Biochemist: A methionine sits on a helix of our target, an acylphosphatase from Lactonifactor, amid leucines and charged side chains. A nanobody faces it.

The target's sequence is MKIRQRLRIMESSNQKDLKIKLFFLADQMGLSGWIQHEAEGIVAAEIQGEEECLNLYLEQSMALYHISKERLICGPAKKGEAAREGLKIG

The starting nanobody's is QVQLVESGGGLVQAGGSLRLSCAASGITFGPYTIAWYRQDPGKQRALVARIFRNGTTNYDDSVKGRFTISRDNAKNTVHLQMNSLKPEDTAVYYCNAFKLIRNDDYWGQGTQVTVSS

Computed backbone of the complex, before any changes:
């Protein structure tokens, strides 16, 4: 099932390149949407694709980049496909 | 109704070992990331070890080489083998199962580990 998942990730002081790392992994996995800095130390994203692929993306991101569970907040998810433009980074 | 139940805590001498277990009812562990957290009085819970669905593990630096997290999806259990215990390992240990997309976040009641010198 395709979903659009809103995410907010708090950057730790020890990892300033997290947005770039999250972008490359999402791109590598064929996910689409957008990733950008929202504010001081906060990365926001809306990533879309198959729900299981998004699950794997988040798990791999946490494992590979040592993201604590408390730093990653999943907002509401929406059912269905949306944008066709691939993955944008801001 | 989801319940996580920890067991295996207790009092042990420094240098000893304990094996913590976590059993789940109301969910199967298979689709979840499972973790052990510890809590010291007056502090927030801190990650000790976690194990992802694919078997990848992360450990806090203070326990690397001494603690091992493992999961047995067939028995719906997770374990934390704690070797070479130190007085600093004294804390309440909590089992946690979480899945980010569905915002599932389940916790056990905790088990006390006390390491005497």
């Amino acid at each position: 099932m395709k979903i659009r998942q809103r995410l907010r990730i708090m950057e730790s002081s020890n990892q300033k390149d997290l947005k770039i790392k999250l972008f490359f992994l999402a791109d590598q996995m064929g996910l689409s949407g957008w990733i950008q800095h929202e504010a001081e130390g906060i990365v926001a994203a809306e990533i879309q694709g198959e729900e299981e692929c998004l699950n794997l993306y988040l798990e791999q991101s946490m494992a590979l980049y040592h993201i604590s569970k408390e730093r990653l907040i999943c907002g509401p998810a929406k059912k269905g496909e949306a944008a066709r433009e691939g993955l944008k980074i801001g | 109704q989801v319940q996580l139940v920890e067991s295996g805590g207790g009092l042990v001498q420094a240098g000893g070992s304990l094996r913590l277990s976590c059993a789940a009812s109301g969910i199967t562990f298979g689709p979840y990331t499972i973790a052990w957290y510890r809590q010291d009085p007056g502090k927030q819970r801190a990650l000790v070890a976690r194990i992802f669905r694919n078997g990848t593990t992360n450990y806090d630096d203070s326990v690397k080489g001494r603690f091992t997290i493992s999961r047995d999806n067939a028995k719906n259990t997770v374990h934390l083998q704690m070797n070479s215990l130190k007085p600093e390992d004294t804390a309440v240990y909590y089992c946690n199962a979480f899945k980010l997309i569905r915002n599932d976040d389940y916790w056990g009641q905790g088990t006390q580990v006390t390491v005497s010198s």

How do they meet?

Structural biologist: Every structure and outcome here is computed, not measured. Numbering runs sequentially along each chain, with no antibody scheme. That methionine is M62. The nanobody's CDR2 lies over it and the nearby E59 and A63, while CDR3 reaches from the target's K69 across L58 to E51. Each step is compared with the parent, the best design so far.

Biochemist: The first step is T33I+I101L. The binder's T33, in CDR1, grazes the target's E59, and I101, in CDR3, rests against Q5, E51, N55 and L58.

Structural biologist: A predicted gain, so this becomes the parent. I33 settles against E59, as does the binder's L100, while L101 keeps Q5, N55 and L58. Isoleucine may offer more nonpolar surface to the glutamate's stem, but the changes come together, so neither earns sole credit.

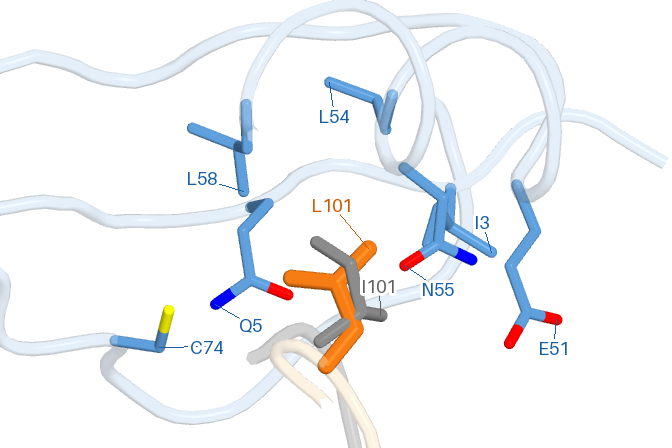
I101L is shown near the target's Q5, N55 and L58, with the old side chain gray, the new one orange and target residues blue. The close-ups each come from a single predicted structure, whose polar contacts are dashed; the text counts only contacts that most of the models share.

Biochemist: What about N96S+L100D, both in CDR3? N96 brushes the target's K69, and L100 covers L58, E59 and M62.

Structural biologist: That is a large predicted loss, and the model cannot place the binder reliably. Aspartate probably suits neither a greasy patch nor the neighboring negative charge of E59.

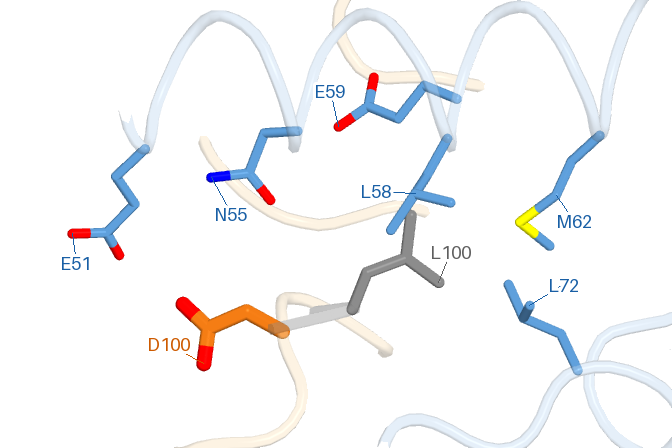
L100D is overlaid on the parent's pose beside the target's L58, E59 and M62.

Biochemist: In F52L+F98L, CDR2's F52 starts against the target's E59, M62 and A63, and CDR3's F98 against K69.

Structural biologist: The variant is far less likely to bind, by the model, and its position is uncertain. Leucine stays hydrophobic but may not replace the broad face of a ring.

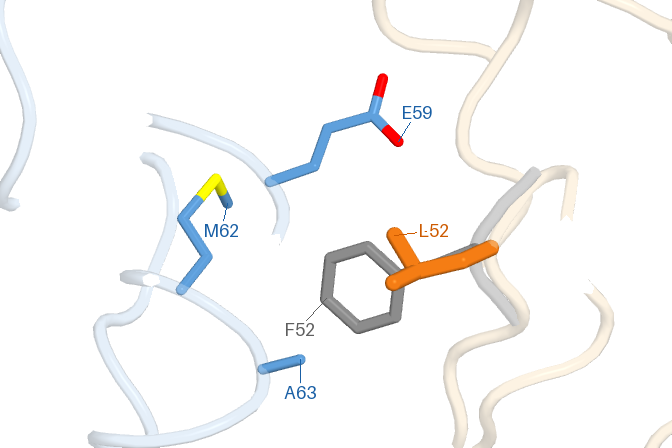
F52L is overlaid on the parent's pose by the target's E59, M62 and A63.

Biochemist: And R53L+L100H? R53, in CDR2, forms salt bridges with the target's E52 and E59, and L100 lies on the patch around M62.

Structural biologist: The pair is predicted to be strongly deleterious, with no dependable docking. Leucine has no polar group to offer E59, and histidine may be too polar for the patch.

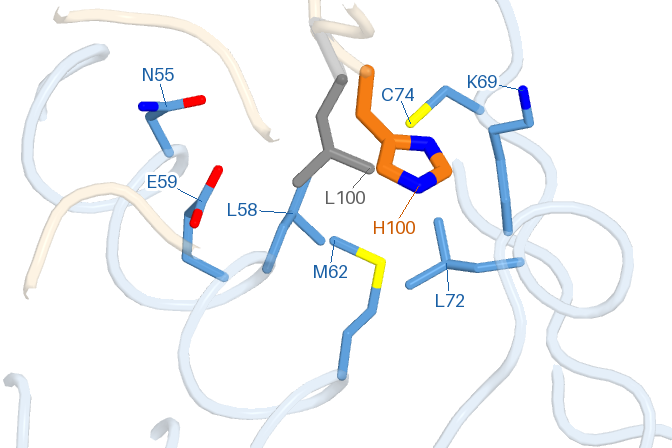
L100H appears among the target's L58, E59 and M62.

Biochemist: Take L101Y+D105Q, in CDR3. L101 touches the target's Q5, N55 and L58, and D105 pairs with the charge of K69.

Structural biologist: The predicted loss is large, and no clear arrangement emerges. Tyrosine may crowd the leucine's niche, while glutamine cannot make a salt bridge.

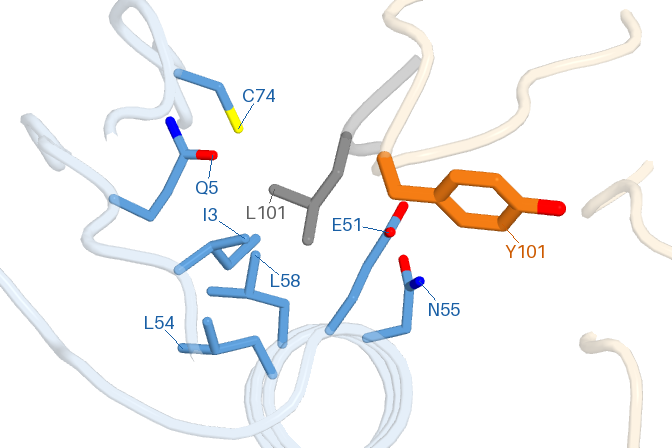
L101Y is set on the parent's pose near the target's Q5, N55 and L58.

Biochemist: How does F52N+N96Q fare? F52 covers the target's E59, M62 and A63, and N96 skims K69.

Structural biologist: By the model, it is much less likely to bind, and the complex is poorly defined. A small amide at 52 would plausibly leave M62 and A63 uncovered.

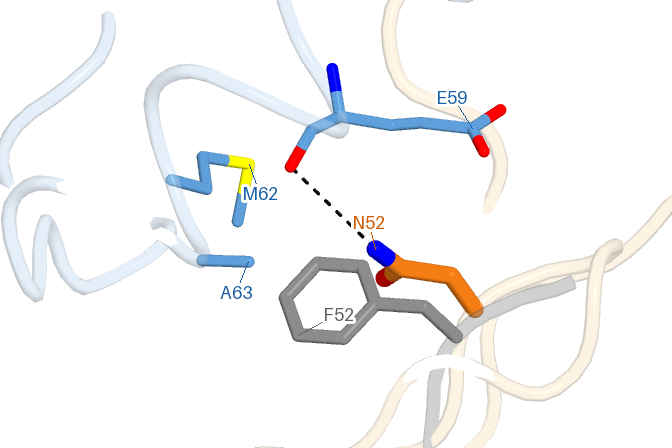
F52N faces the target's E59, M62 and A63.

Biochemist: Next is R50K+L100M. R50, in CDR2, touches the target's M62 and hydrogen-bonds to the backbone of M62 and I67. L100 meets L58, E59 and M62.

Structural biologist: It brings a steep predicted loss, without a trustworthy placement. Lysine keeps the charge but lacks arginine's spread of hydrogen-bond donors, and flexible methionine may fit less snugly than leucine.

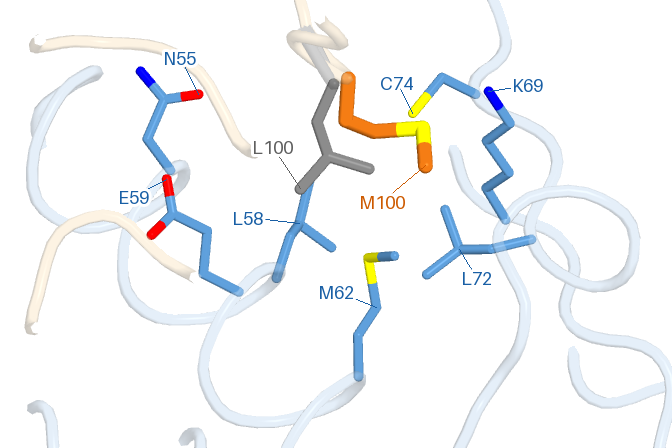
L100M is drawn with the target's L58, E59 and M62.

Biochemist: What of F52L+L101T? F52 lies over the target's E59, M62 and A63, and L101 against Q5, N55 and L58.

Structural biologist: These are predicted to be highly deleterious, and the docking is unsettled. Both side chains shrink, which may loosen the CDR2 and CDR3 contacts at once.

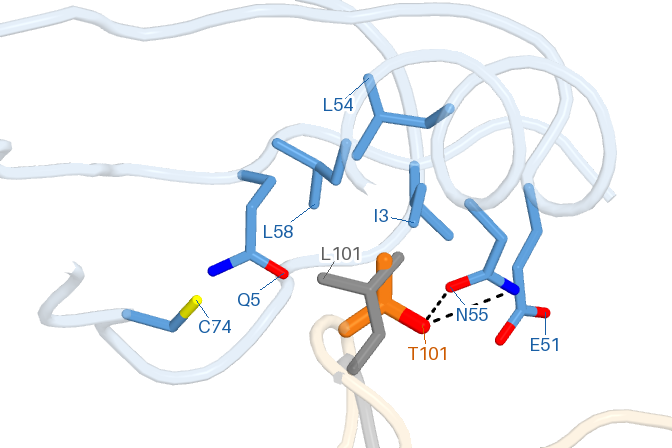
L101T sits near the target's Q5, N55 and L58.

Biochemist: Consider N58D+L101D. The binder's N58, in CDR2, lightly meets the target's M62, A63 and H66, and L101 has those same neighbors.

Structural biologist: The model makes this far less likely to bind and finds no convincing orientation. Aspartate at 101 would put a charge by the target's nonpolar L58 and near acidic E51, a likely penalty.

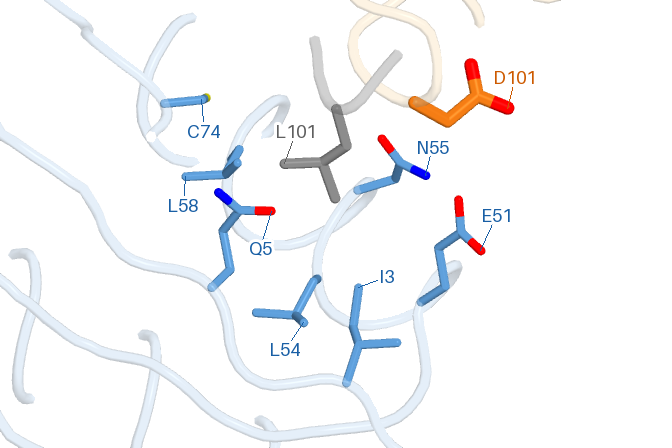
L101D is superposed on the parent's pose near the target's E51, N55 and L58.

Biochemist: And R50I+N58W? R50 bonds to the target's backbone at M62 and I67, while the binder's N58 grazes M62, A63 and H66.

Structural biologist: A heavy predicted loss, with the binding mode unresolved. Isoleucine's side chain cannot donate those hydrogen bonds, and tryptophan may be too bulky beside the H66 loop.

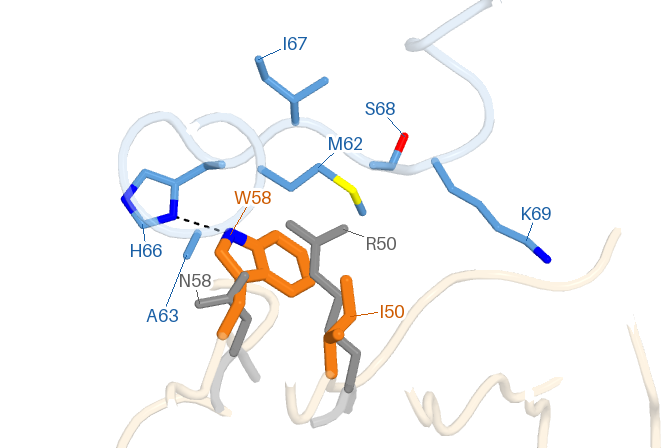
R50I+N58W is shown by the target's M62, A63, H66 and I67.

Biochemist: In CDR3, R102Y+D105G alters R102, which has no stable partner in this parent, and D105, which is salt-bridged to the target's K69.

Structural biologist: That is a predicted loss. Y102 hydrogen-bonds to the target's E51, and N96 to K69, but G105 makes no lasting contact and the framework's Y37 leaves K69. The new bonds apparently do not repay the weakened hold on that lysine.

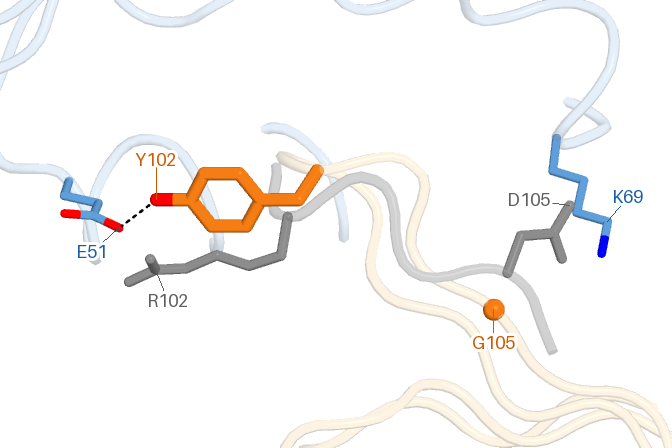
R102Y+D105G is drawn with the target's E51 and K69.

Biochemist: Then R53S+L100V. R53 bridges to the target's E52 and E59, and L100 touches L58, E59 and M62.

Structural biologist: This is predicted to be beneficial and becomes the parent. S53 hydrogen-bonds to E59 through both backbone and side chain, and V100 rests on the target's L58 and L72. The binder's I33 now reaches M62, and L101 reaches E51. Smaller side chains may let the loops sit closer, though their separate effects are unknown.

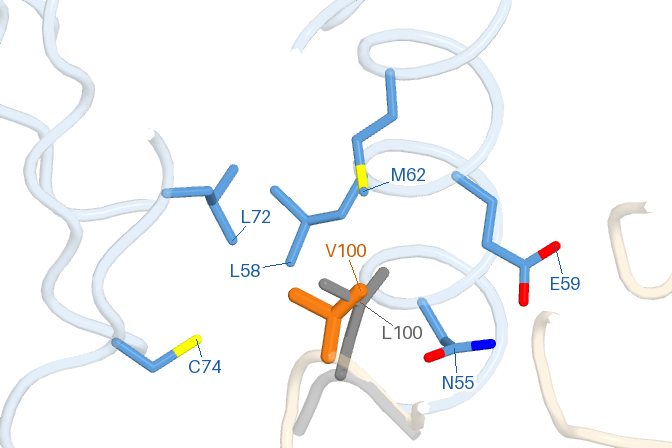
L100V lies by the target's L58, M62 and L72.

Biochemist: What does R50S+R102E do? R50 holds the target's backbone at M62 and I67, and in this parent R102 forms a salt bridge with E51.

Structural biologist: It gives a large predicted loss. S50 has no persistent contact, and E102 puts its negative charge near E51. The binder's Y37 loses K69 and F52 loses M62, although P31, N96 and F98 pick up contacts. Lost bonding and repulsion probably both contribute.

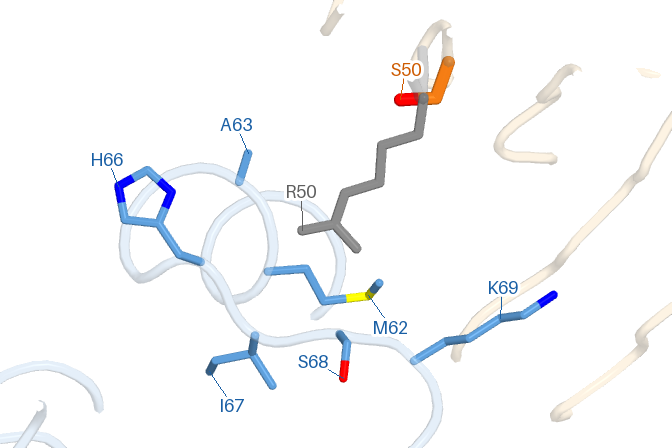
R50S is shown near the target's M62 and I67.

Biochemist: Now F98L+L101F. F98 leans on the target's K69, and L101 nestles among Q5, E51, L54, N55 and L58.

Structural biologist: The result is much less likely to bind, by the model. L98 still meets K69, but F101 shifts toward the target's I3, keeping Q5 and E51 while losing L54, N55 and L58. The ring may not fit the niche, and added contacts from N96 and V100 seem not to compensate.

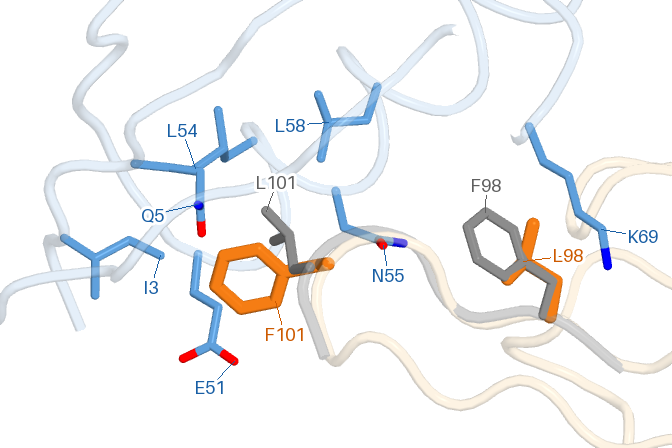
F98L+L101F appears with the target's I3, Q5, E51, L58 and K69.

Biochemist: And R50Q+F98Q? R50 bonds to the target's M62 and I67 backbone, and F98 lies along K69.

Structural biologist: Together they are predicted to be severely deleterious. Q98 stays on K69, but Q50 finds no regular partner. Y37 again loses K69 and F52 loses M62, despite new contacts from P31 and V100. That echo of the serine variant suggests R50 steadies its neighbors.

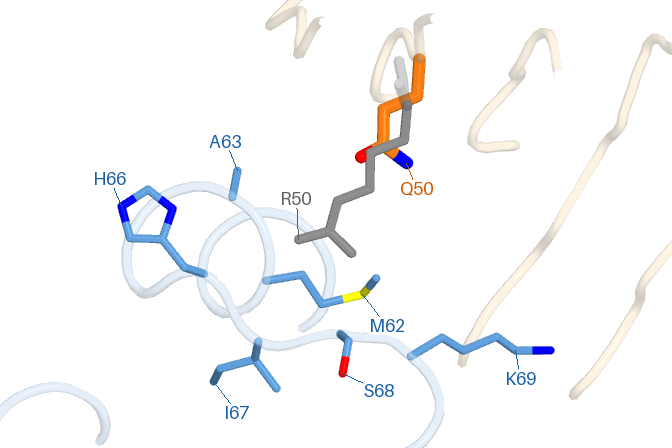
R50Q is drawn near the target's M62 and I67.

Biochemist: Take F52L+L101D. F52 covers the target's E59, M62 and A63, and L101 fills the niche between Q5, E51 and L58.

Structural biologist: The predicted loss is large, with no reliable structure. Each change has accompanied a loss before. Less cover on M62 and an acid near E51 are both plausible causes.

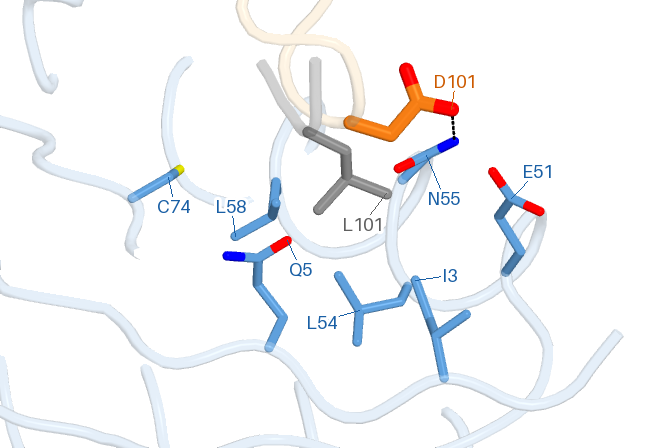
L101D is shown near the target's Q5, E51, L54 and L58.

Biochemist: How about F98I+R102G? F98 contacts the target's K69, and R102 pairs with E51.

Structural biologist: By the model, that is far less likely to bind. I98 keeps K69, and G102 only skims the target's C74. P31, V100 and L101 add contacts, but Y37 leaves K69 and R50 loses its backbone bonds. The ring at 98 may brace that region, or glycine may slacken CDR3.

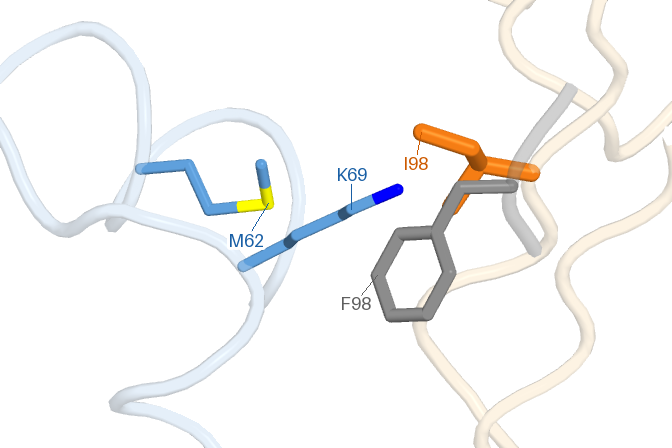
F98I is drawn beside the target's M62 and K69.

Biochemist: And N54D+K99H? The binder's N54, in CDR2, brushes the target's E59, and K99, in CDR3, brushes N55.

Structural biologist: A predicted gain, and the pair is kept. D54 grazes the target's E59 and Q60, H99 still grazes N55, and V100 gains M62. These slight contacts do not really explain the result.

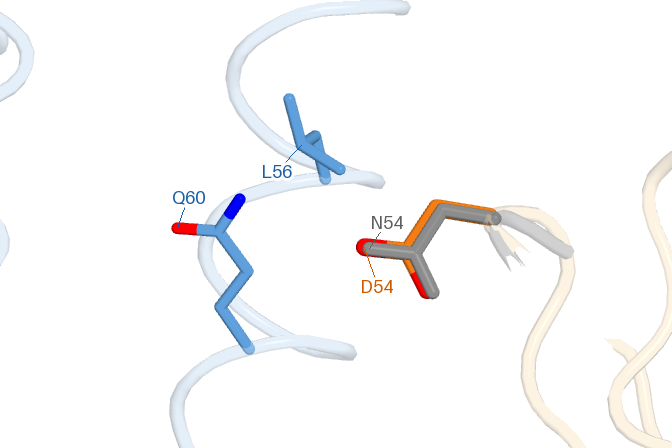
N54D is shown near the target's L56 and Q60.

Biochemist: Which design is best overall?

Structural biologist: That one, carrying T33I+R53S+N54D+K99H+L100V+I101L. It is a large predicted gain over the start, with a confidently modelled interface.

Its sequence is QVQLVESGGGLVQAGGSLRLSCAASGITFGPYIIAWYRQDPGKQRALVARIFSDGTTNYDDSVKGRFTISRDNAKNTVHLQMNSLKPEDTAVYYCNAFHVLRNDDYWGQGTQVTVSS

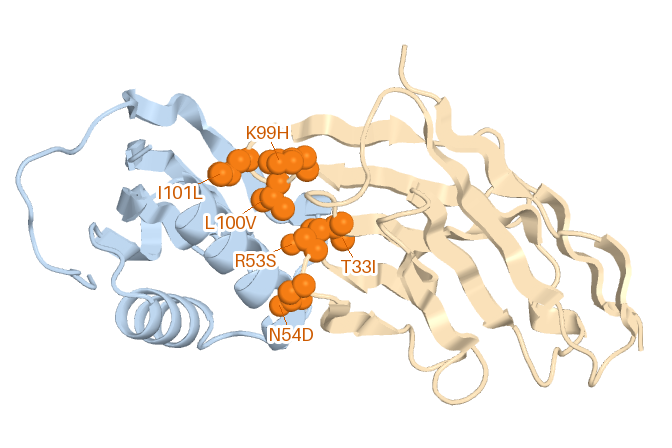
The final complex shows the target in pale blue and the binder in pale orange, with side chains that differ from the start as orange spheres.

Biochemist: So what does this target want from a binder?

Structural biologist: The predictions favor nonpolar cover around the target's L58 and M62, flanked by well-placed polar bonds. That means the binder's isoleucine at 33, phenylalanine at 52, a compact aliphatic residue such as valine at 100, and leucine at 101 in the niche by Q5, E51 and L58.

They also favor arginine at 50 for the target's M62 and I67 backbone, with the binder's N58 bonding to the backbone of A63. Serine at 53 can serve E59 without a salt bridge. The target's K69 is best met by Y37, F98 and the charge of D105.

Since every change comes paired, the cautions are inferences. The predictions argue against replacing R50, removing the rings at 52 or 98, or neutralizing D105. They also disfavor polar residues at 100 or 101, aromatic bulk at 101, and an acid at 102 facing the target's E51.